Mutating a helical minibinder against a Desulfovibrio amino acid-binding protein

The target was the amino acid-binding protein of a branched-chain amino acid ABC transporter from an unclassified Desulfovibrio, or possibly one domain of it: MTKIKGAAPEAMFIAGYYPEGALIADQSKKIGLNIPKMGADGFDNADYVKLGGAAVENTYLTAPFLVETAGADAKKFIDAFKAKYNRDVDWMSANAYDAAGIMAEAIAKVGADRTKIRDYLASLSSPEKGYKGVTGVNYFDANGDCLKPAYVKVVKDGKFVPAPKQMN

The starting binder had 66 residues: GLSEESKAEFAHRFSEDMEAAEQRLIRFAKEQGASPEEIEELLRIFRRFFFRLNRRIIERYLFGYN

The site centred on a nonpolar helical stretch of the target, from Trp91 to Ile107, bordered by charged residues such as Asp47, Asp73, Arg87 and Arg114. The binder laid two helices across it. All structures and effects on binding were computed, and none was tested experimentally. Each candidate was made from the running best, initially the starting design.

The first candidate put glutamate in place of Arg13, valine in place of Phe14 and asparagine in place of Ile45. On the target, these had respectively paired with Asp47, touched Met92, and rested against Met103 and Arg114. The mutant was predicted to hold on far more loosely than the running best. It had no reliable pose, though placing an acid beside target Asp47 was one plausible cause.

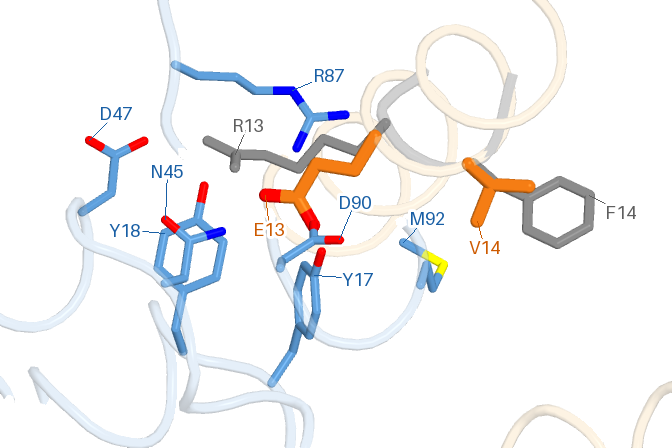
Glutamate in place of Arg13 and valine in place of Phe14, overlaid on the earlier pose near target Asp47, Arg87 and Met92, with old side chains gray, new ones orange and target residues blue. Only one of the repeated predictions is pictured each time, with dashes for its possible hydrogen bonds; only those that persist from model to model count as bonds in the text.

Next came leucine in place of Phe50, which lay against target Ala96. Predicted affinity trailed that of the running best, and the binder's placement was uncertain. Leucine may have been too small to fill the space over an alanine.

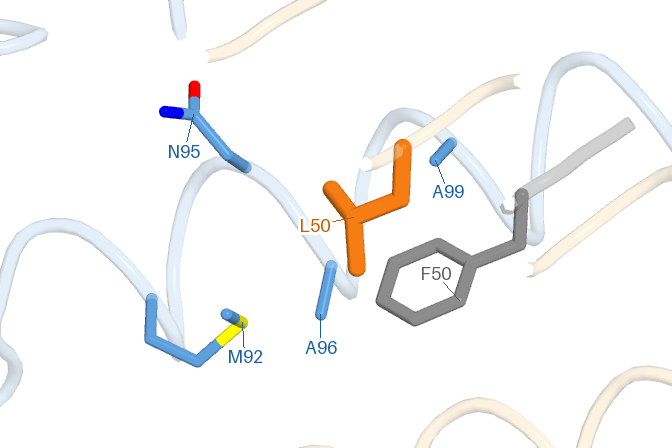
Leucine in place of Phe50, near target Met92, Asn95 and Ala96.

Tryptophan in place of Glu9, glutamine in place of Glu19 and valine in place of Ile57 altered residues that met target Tyr18, Lys84 and Trp91, respectively. The prediction was that binding went down. No dependable pose emerged, and losing the salt bridge to Lys84 could not be separated from the other changes.

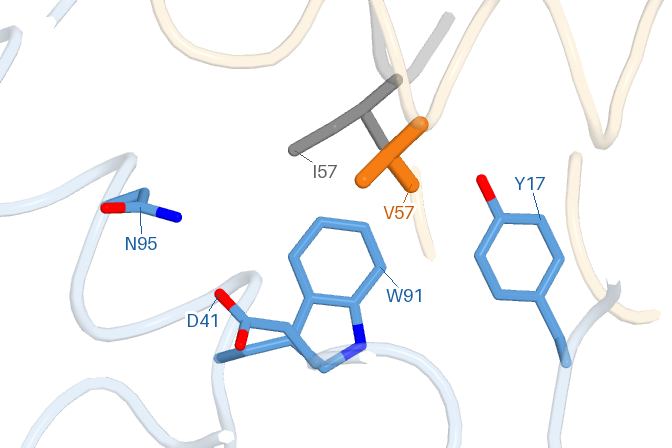
Valine in place of Ile57, near target Tyr17 and Trp91.

Phenylalanine in place of Leu42 enlarged a side chain sitting against target Ile107 and Ala112. This was predicted to enhance binding greatly, and it became the running best. The ring kept both contacts and reached target Ile117, probably filling that nonpolar hollow more completely.

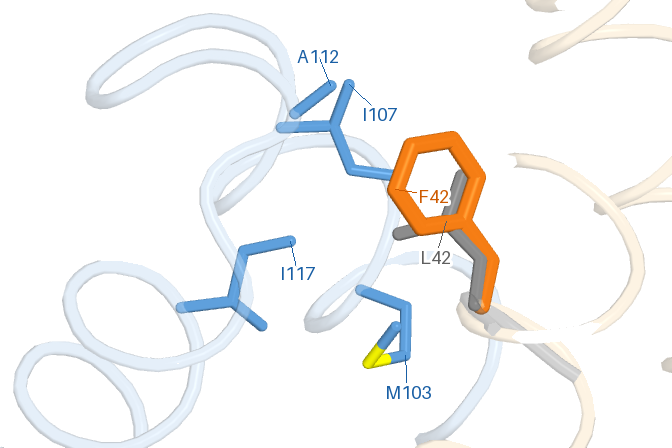
Phenylalanine in place of Leu42, near target Ile107, Ala112 and Ile117.

The next candidate had glutamate in place of Ser6, glutamine in place of Glu16 and alanine in place of Arg56. The serine had hydrogen-bonded to target Glu20, Glu16 had paired with target Arg87, and the arginine had leaned on target Asp145. Compared with the running best, predicted affinity fell sharply, with no trustworthy pose. Repulsion between the new glutamate and target Glu20 may have contributed.

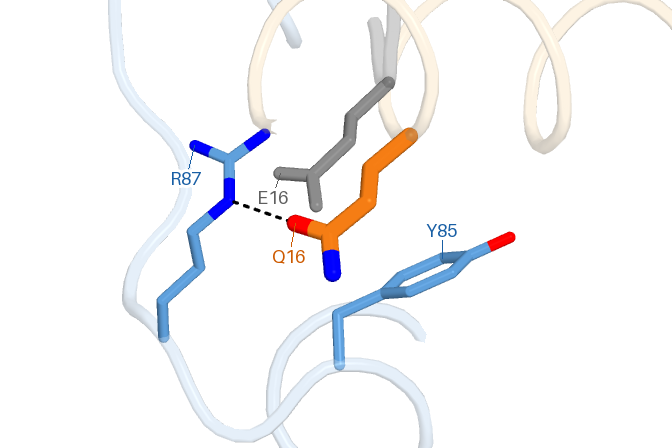
Glutamine in place of Glu16, beside target Tyr85 and Arg87.

Tyrosine in place of Phe14, leucine in place of Phe42 and arginine in place of Tyr61 came together. Phe14 had touched target Met92, Phe42 had occupied the hollow, and Tyr61 had hydrogen-bonded to target Asp41 and Gly42. Modelling suggested much poorer binding and left the pose unresolved. Undoing the gain at position 42 probably explained part of it.

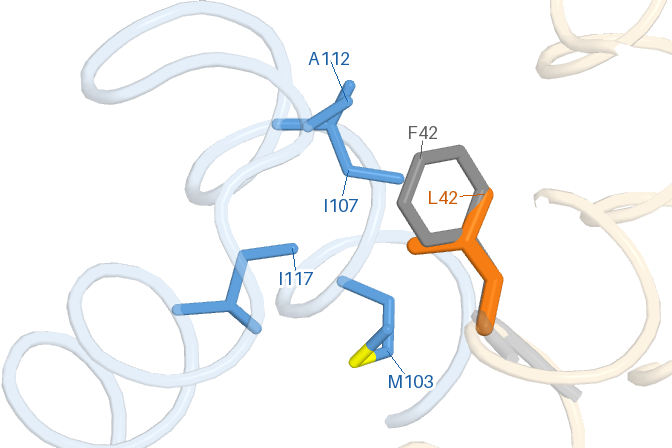
Leucine in place of Phe42, overlaid on the earlier pose near target Ile107 and Ile117.

Glutamate in place of Ile45 added charge where the binder touched target Met103, Arg114 and Ile117. This candidate was expected to grip far more loosely than the running best. Partly burying a carboxylate can be costly, but without a credible pose that explanation remained tentative.

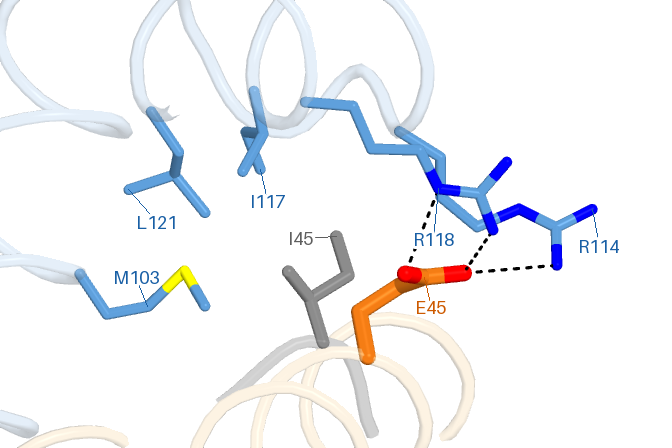
Glutamate in place of Ile45, near target Met103, Arg114 and Ile117.

Leucine in place of Glu19, alanine in place of Phe50 and histidine in place of Tyr61 changed the partners of target Lys84, Ala96 and Asp41, respectively. Computed affinity fell far short of the running best's, and no pose was convincing. Shrinking position 50 again was a reasonable suspect, though not the only one.

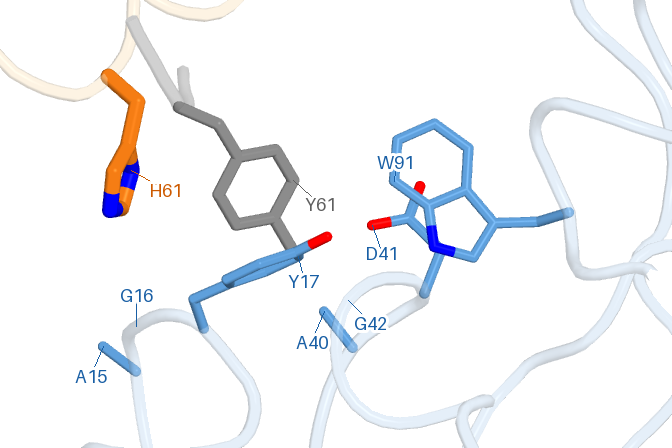
Histidine in place of Tyr61, overlaid on the earlier pose near target Tyr17, Asp41 and Gly42.

Lysine was then tried in place of Arg24, which formed a salt bridge with target Asp73 and hydrogen-bonded to both the backbone and side chain of target Tyr97. Predicted binding was down steeply, and the binder could not be placed reliably. Charge alone apparently could not replace arginine's reach and its flat array of hydrogen-bond donors.

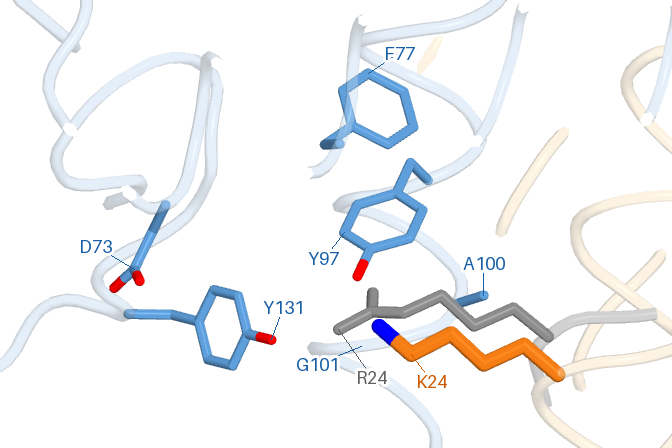
Lysine in place of Arg24, near target Asp73 and Tyr97.

Another candidate combined tyrosine in place of Phe14, glycine in place of Ala21 and tryptophan in place of Phe28, at contacts with target Met92, Ala96, and the Ala104 and Ile107 pair. It was predicted to enhance binding, and all three mutations were carried forward. Both rings kept their partners, while the glycine only grazed the target. Binder Asp17 gained target Phe81 and moved its hydrogen bond to the backbone of target Ser93, and binder Phe50 reached target Met92. The helices may have settled more snugly, but no single mutation could be credited.

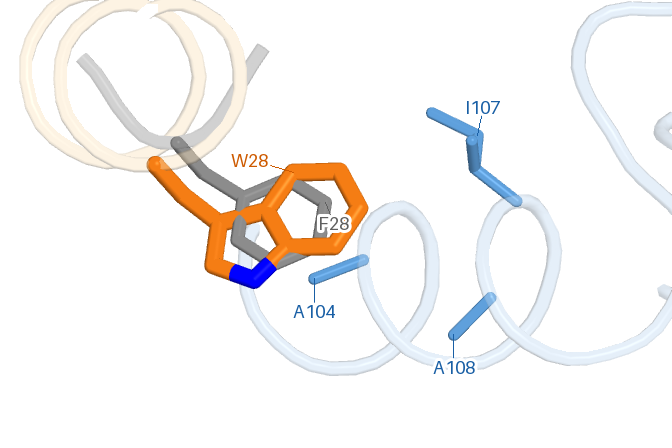
Tryptophan in place of Phe28, near target Ala104, Ile107 and Ala108.

Glutamate in place of Ile45 returned on this background, where the isoleucine still touched target Met103, Arg114 and Ile117. It was predicted to roughly preserve affinity, and the running best stood. Glutamate kept those neighbours, although binder Glu41 lost its salt bridge to target Arg114. The contacts did not explain why the same mutation had been so costly before.

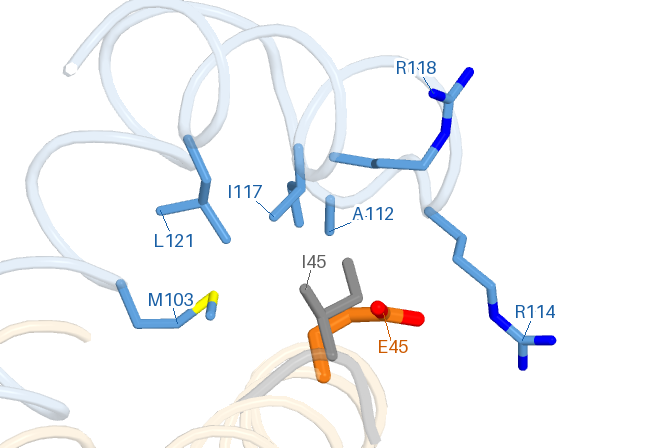
Glutamate in place of Ile45, near target Met103, Arg114 and Arg118.

Next were glutamine in place of Glu9, leucine in place of Asp17 and isoleucine in place of Arg52. Glu9 had hydrogen-bonded to target Tyr18, Asp17 had engaged target Arg87 and Ser93, and Arg52 had lain on target Phe140. The calculation suggested far poorer binding. The pose shifted, positions 9 and 52 lost steady contact, and the leucine packed against target Met92, Ser93 and Ala96 without aspartate's polar bonds. These losses probably added up.

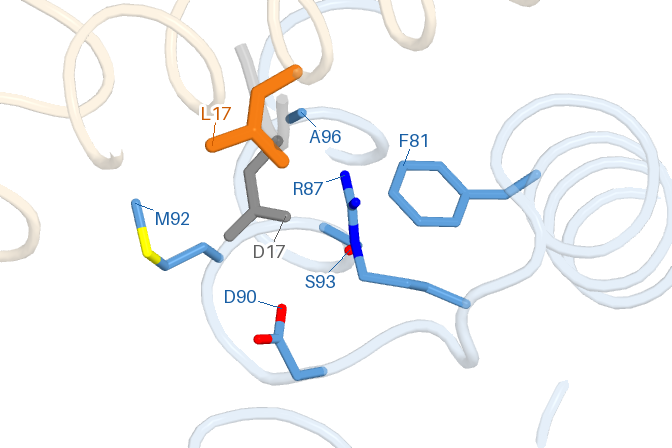
Leucine in place of Asp17, near target Arg87, Met92 and Ser93.

Glycine in place of Ser15 and glutamate in place of Arg44, neither at a steady contact, accompanied leucine in place of Phe49, which touched target Ala99, Ile102, Leu121 and Phe140. The modelled binder held on about as tightly as the running best and was not adopted. Leucine exchanged target Leu121 for Met103, apparently preserving enough nonpolar packing.

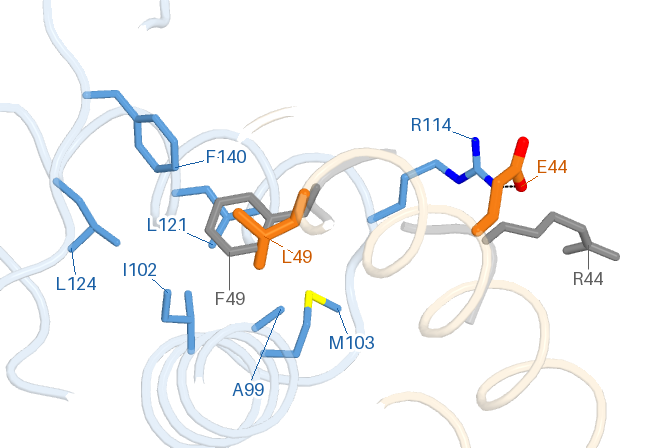
Leucine in place of Phe49 and glutamate in place of Arg44, near target Ile102, Arg114 and Phe140.

Glycine in place of Arg24 removed the side chain that met target Asp73, Tyr97 and Ala100. Predicted affinity trailed the running best's by a wide margin, with no settled pose. The polar network was presumably lost, and glycine may also have loosened the helix.

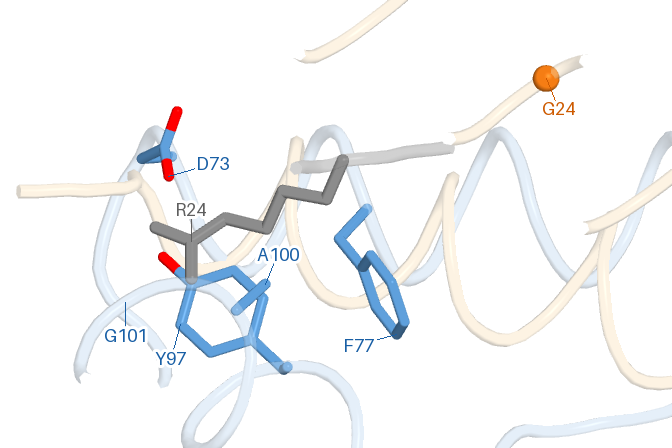
Glycine in place of Arg24, overlaid on the earlier pose near target Asp73 and Tyr97.

Leucine in place of Arg24 offered those same target residues a nonpolar, helix-friendly side chain. Computed binding was again far down. The binder adopted a different pose, in which the leucine had no steady partner. Together with lysine and glycine, this pointed to a need for the guanidinium group itself.

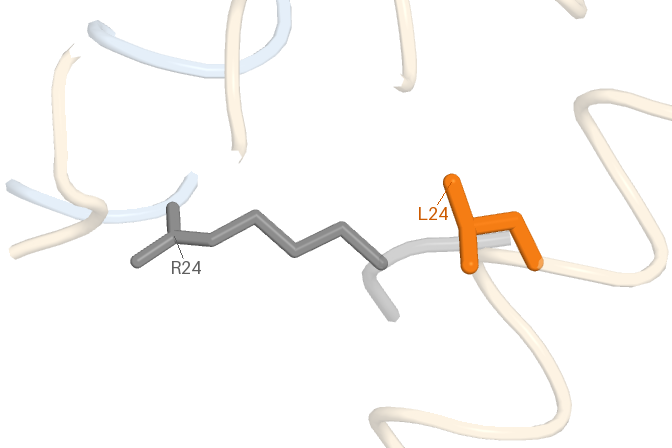
Leucine in place of Arg24, with the old binder overlaid on the new pose.

Aspartate in place of Glu41, isoleucine in place of Phe49 and tryptophan in place of Asn54 followed. The originals had respectively paired with target Arg114, packed around target Ile102 and Phe140, and hydrogen-bonded to target Asn95. The combination was predicted to reduce binding. Aspartate kept the salt bridge, but isoleucine lost Phe140, and tryptophan lay on target Trp91 and Met92 without the Asn95 bond. Either loss could have mattered.

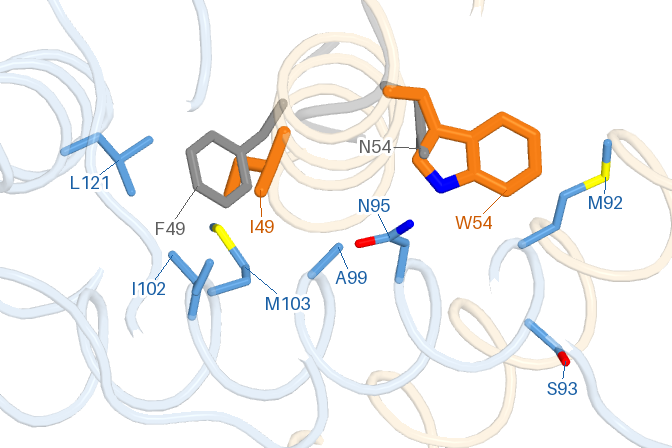
Isoleucine in place of Phe49 and tryptophan in place of Asn54, near target Met92, Asn95 and Ile102.

Glutamine in place of Glu16, a partner of target Tyr85 and Arg87, was then tried alone. Compared with the running best, it was predicted to leave affinity about level, and it was not kept. A hydrogen bond to Arg87 replaced the salt bridge, suggesting that the charge was dispensable here and that the earlier loss involving this mutation owed more to positions 6 or 56.

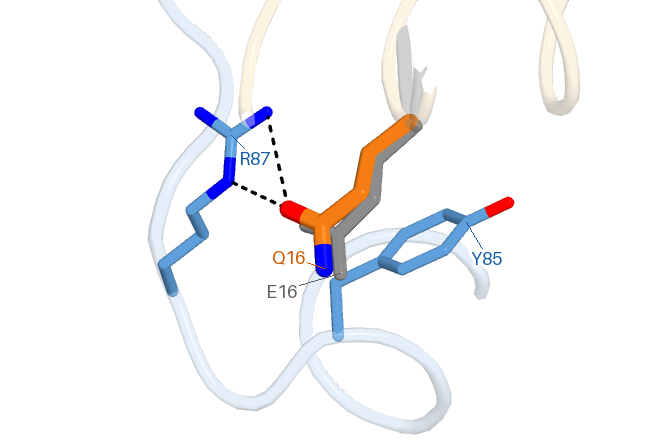
Glutamine in place of Glu16, beside target Tyr85 and Arg87.

Leucine in place of Ile45 reshaped the side chain against target Met103, Arg114 and Ile117. Modelling suggested essentially unchanged binding, so the running best stayed. Leucine kept those contacts and added target Ala112, while binder Glu41 lost its salt bridge, perhaps an even trade.

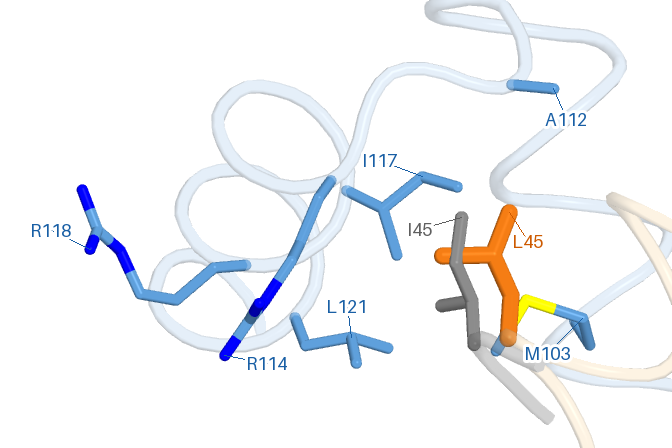
Leucine in place of Ile45, near target Met103, Ala112 and Ile117.

The best design overall carried Tyr14, Gly21, Trp28 and Phe42, and was predicted to bind far better than the start, with a confidently modelled interface: GLSEESKAEFAHRYSEDMEAGEQRLIRWAKEQGASPEEIEEFLRIFRRFFFRLNRRIIERYLFGYN

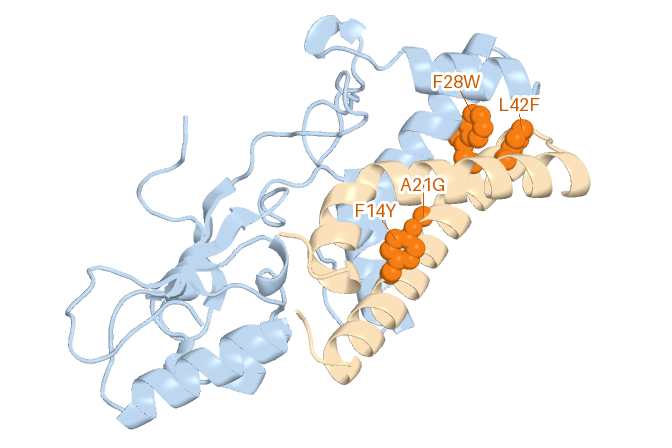
The final complex, with the target pale blue, the binder pale orange and side chains that differ from the start as orange spheres.

The predictions favored large nonpolar side chains along the target's central stretch. The clearest cases were binder Phe42, against target Ile107, Ala112 and Ile117, and binder Phe50, over target Ala96. The binder's Tyr14, Gly21 and Trp28 were favored as a set. Among its polar residues, Arg24 stood out, holding target Asp73 and Tyr97 as no tested replacement did. Keeping binder Arg13, Asp17, Asn54 and Tyr61 also looked prudent, though that evidence came only from combined mutations.

On the final background, the binder tolerated glutamine at 16 and leucine at 45 or 49. The predictions argued against replacing Arg24, shrinking the rings at 42 or 50 and, less certainly, putting acids opposite target Glu20 or Asp47. Glutamate at binder position 45 remained a risk, neutral on one background and very costly on another.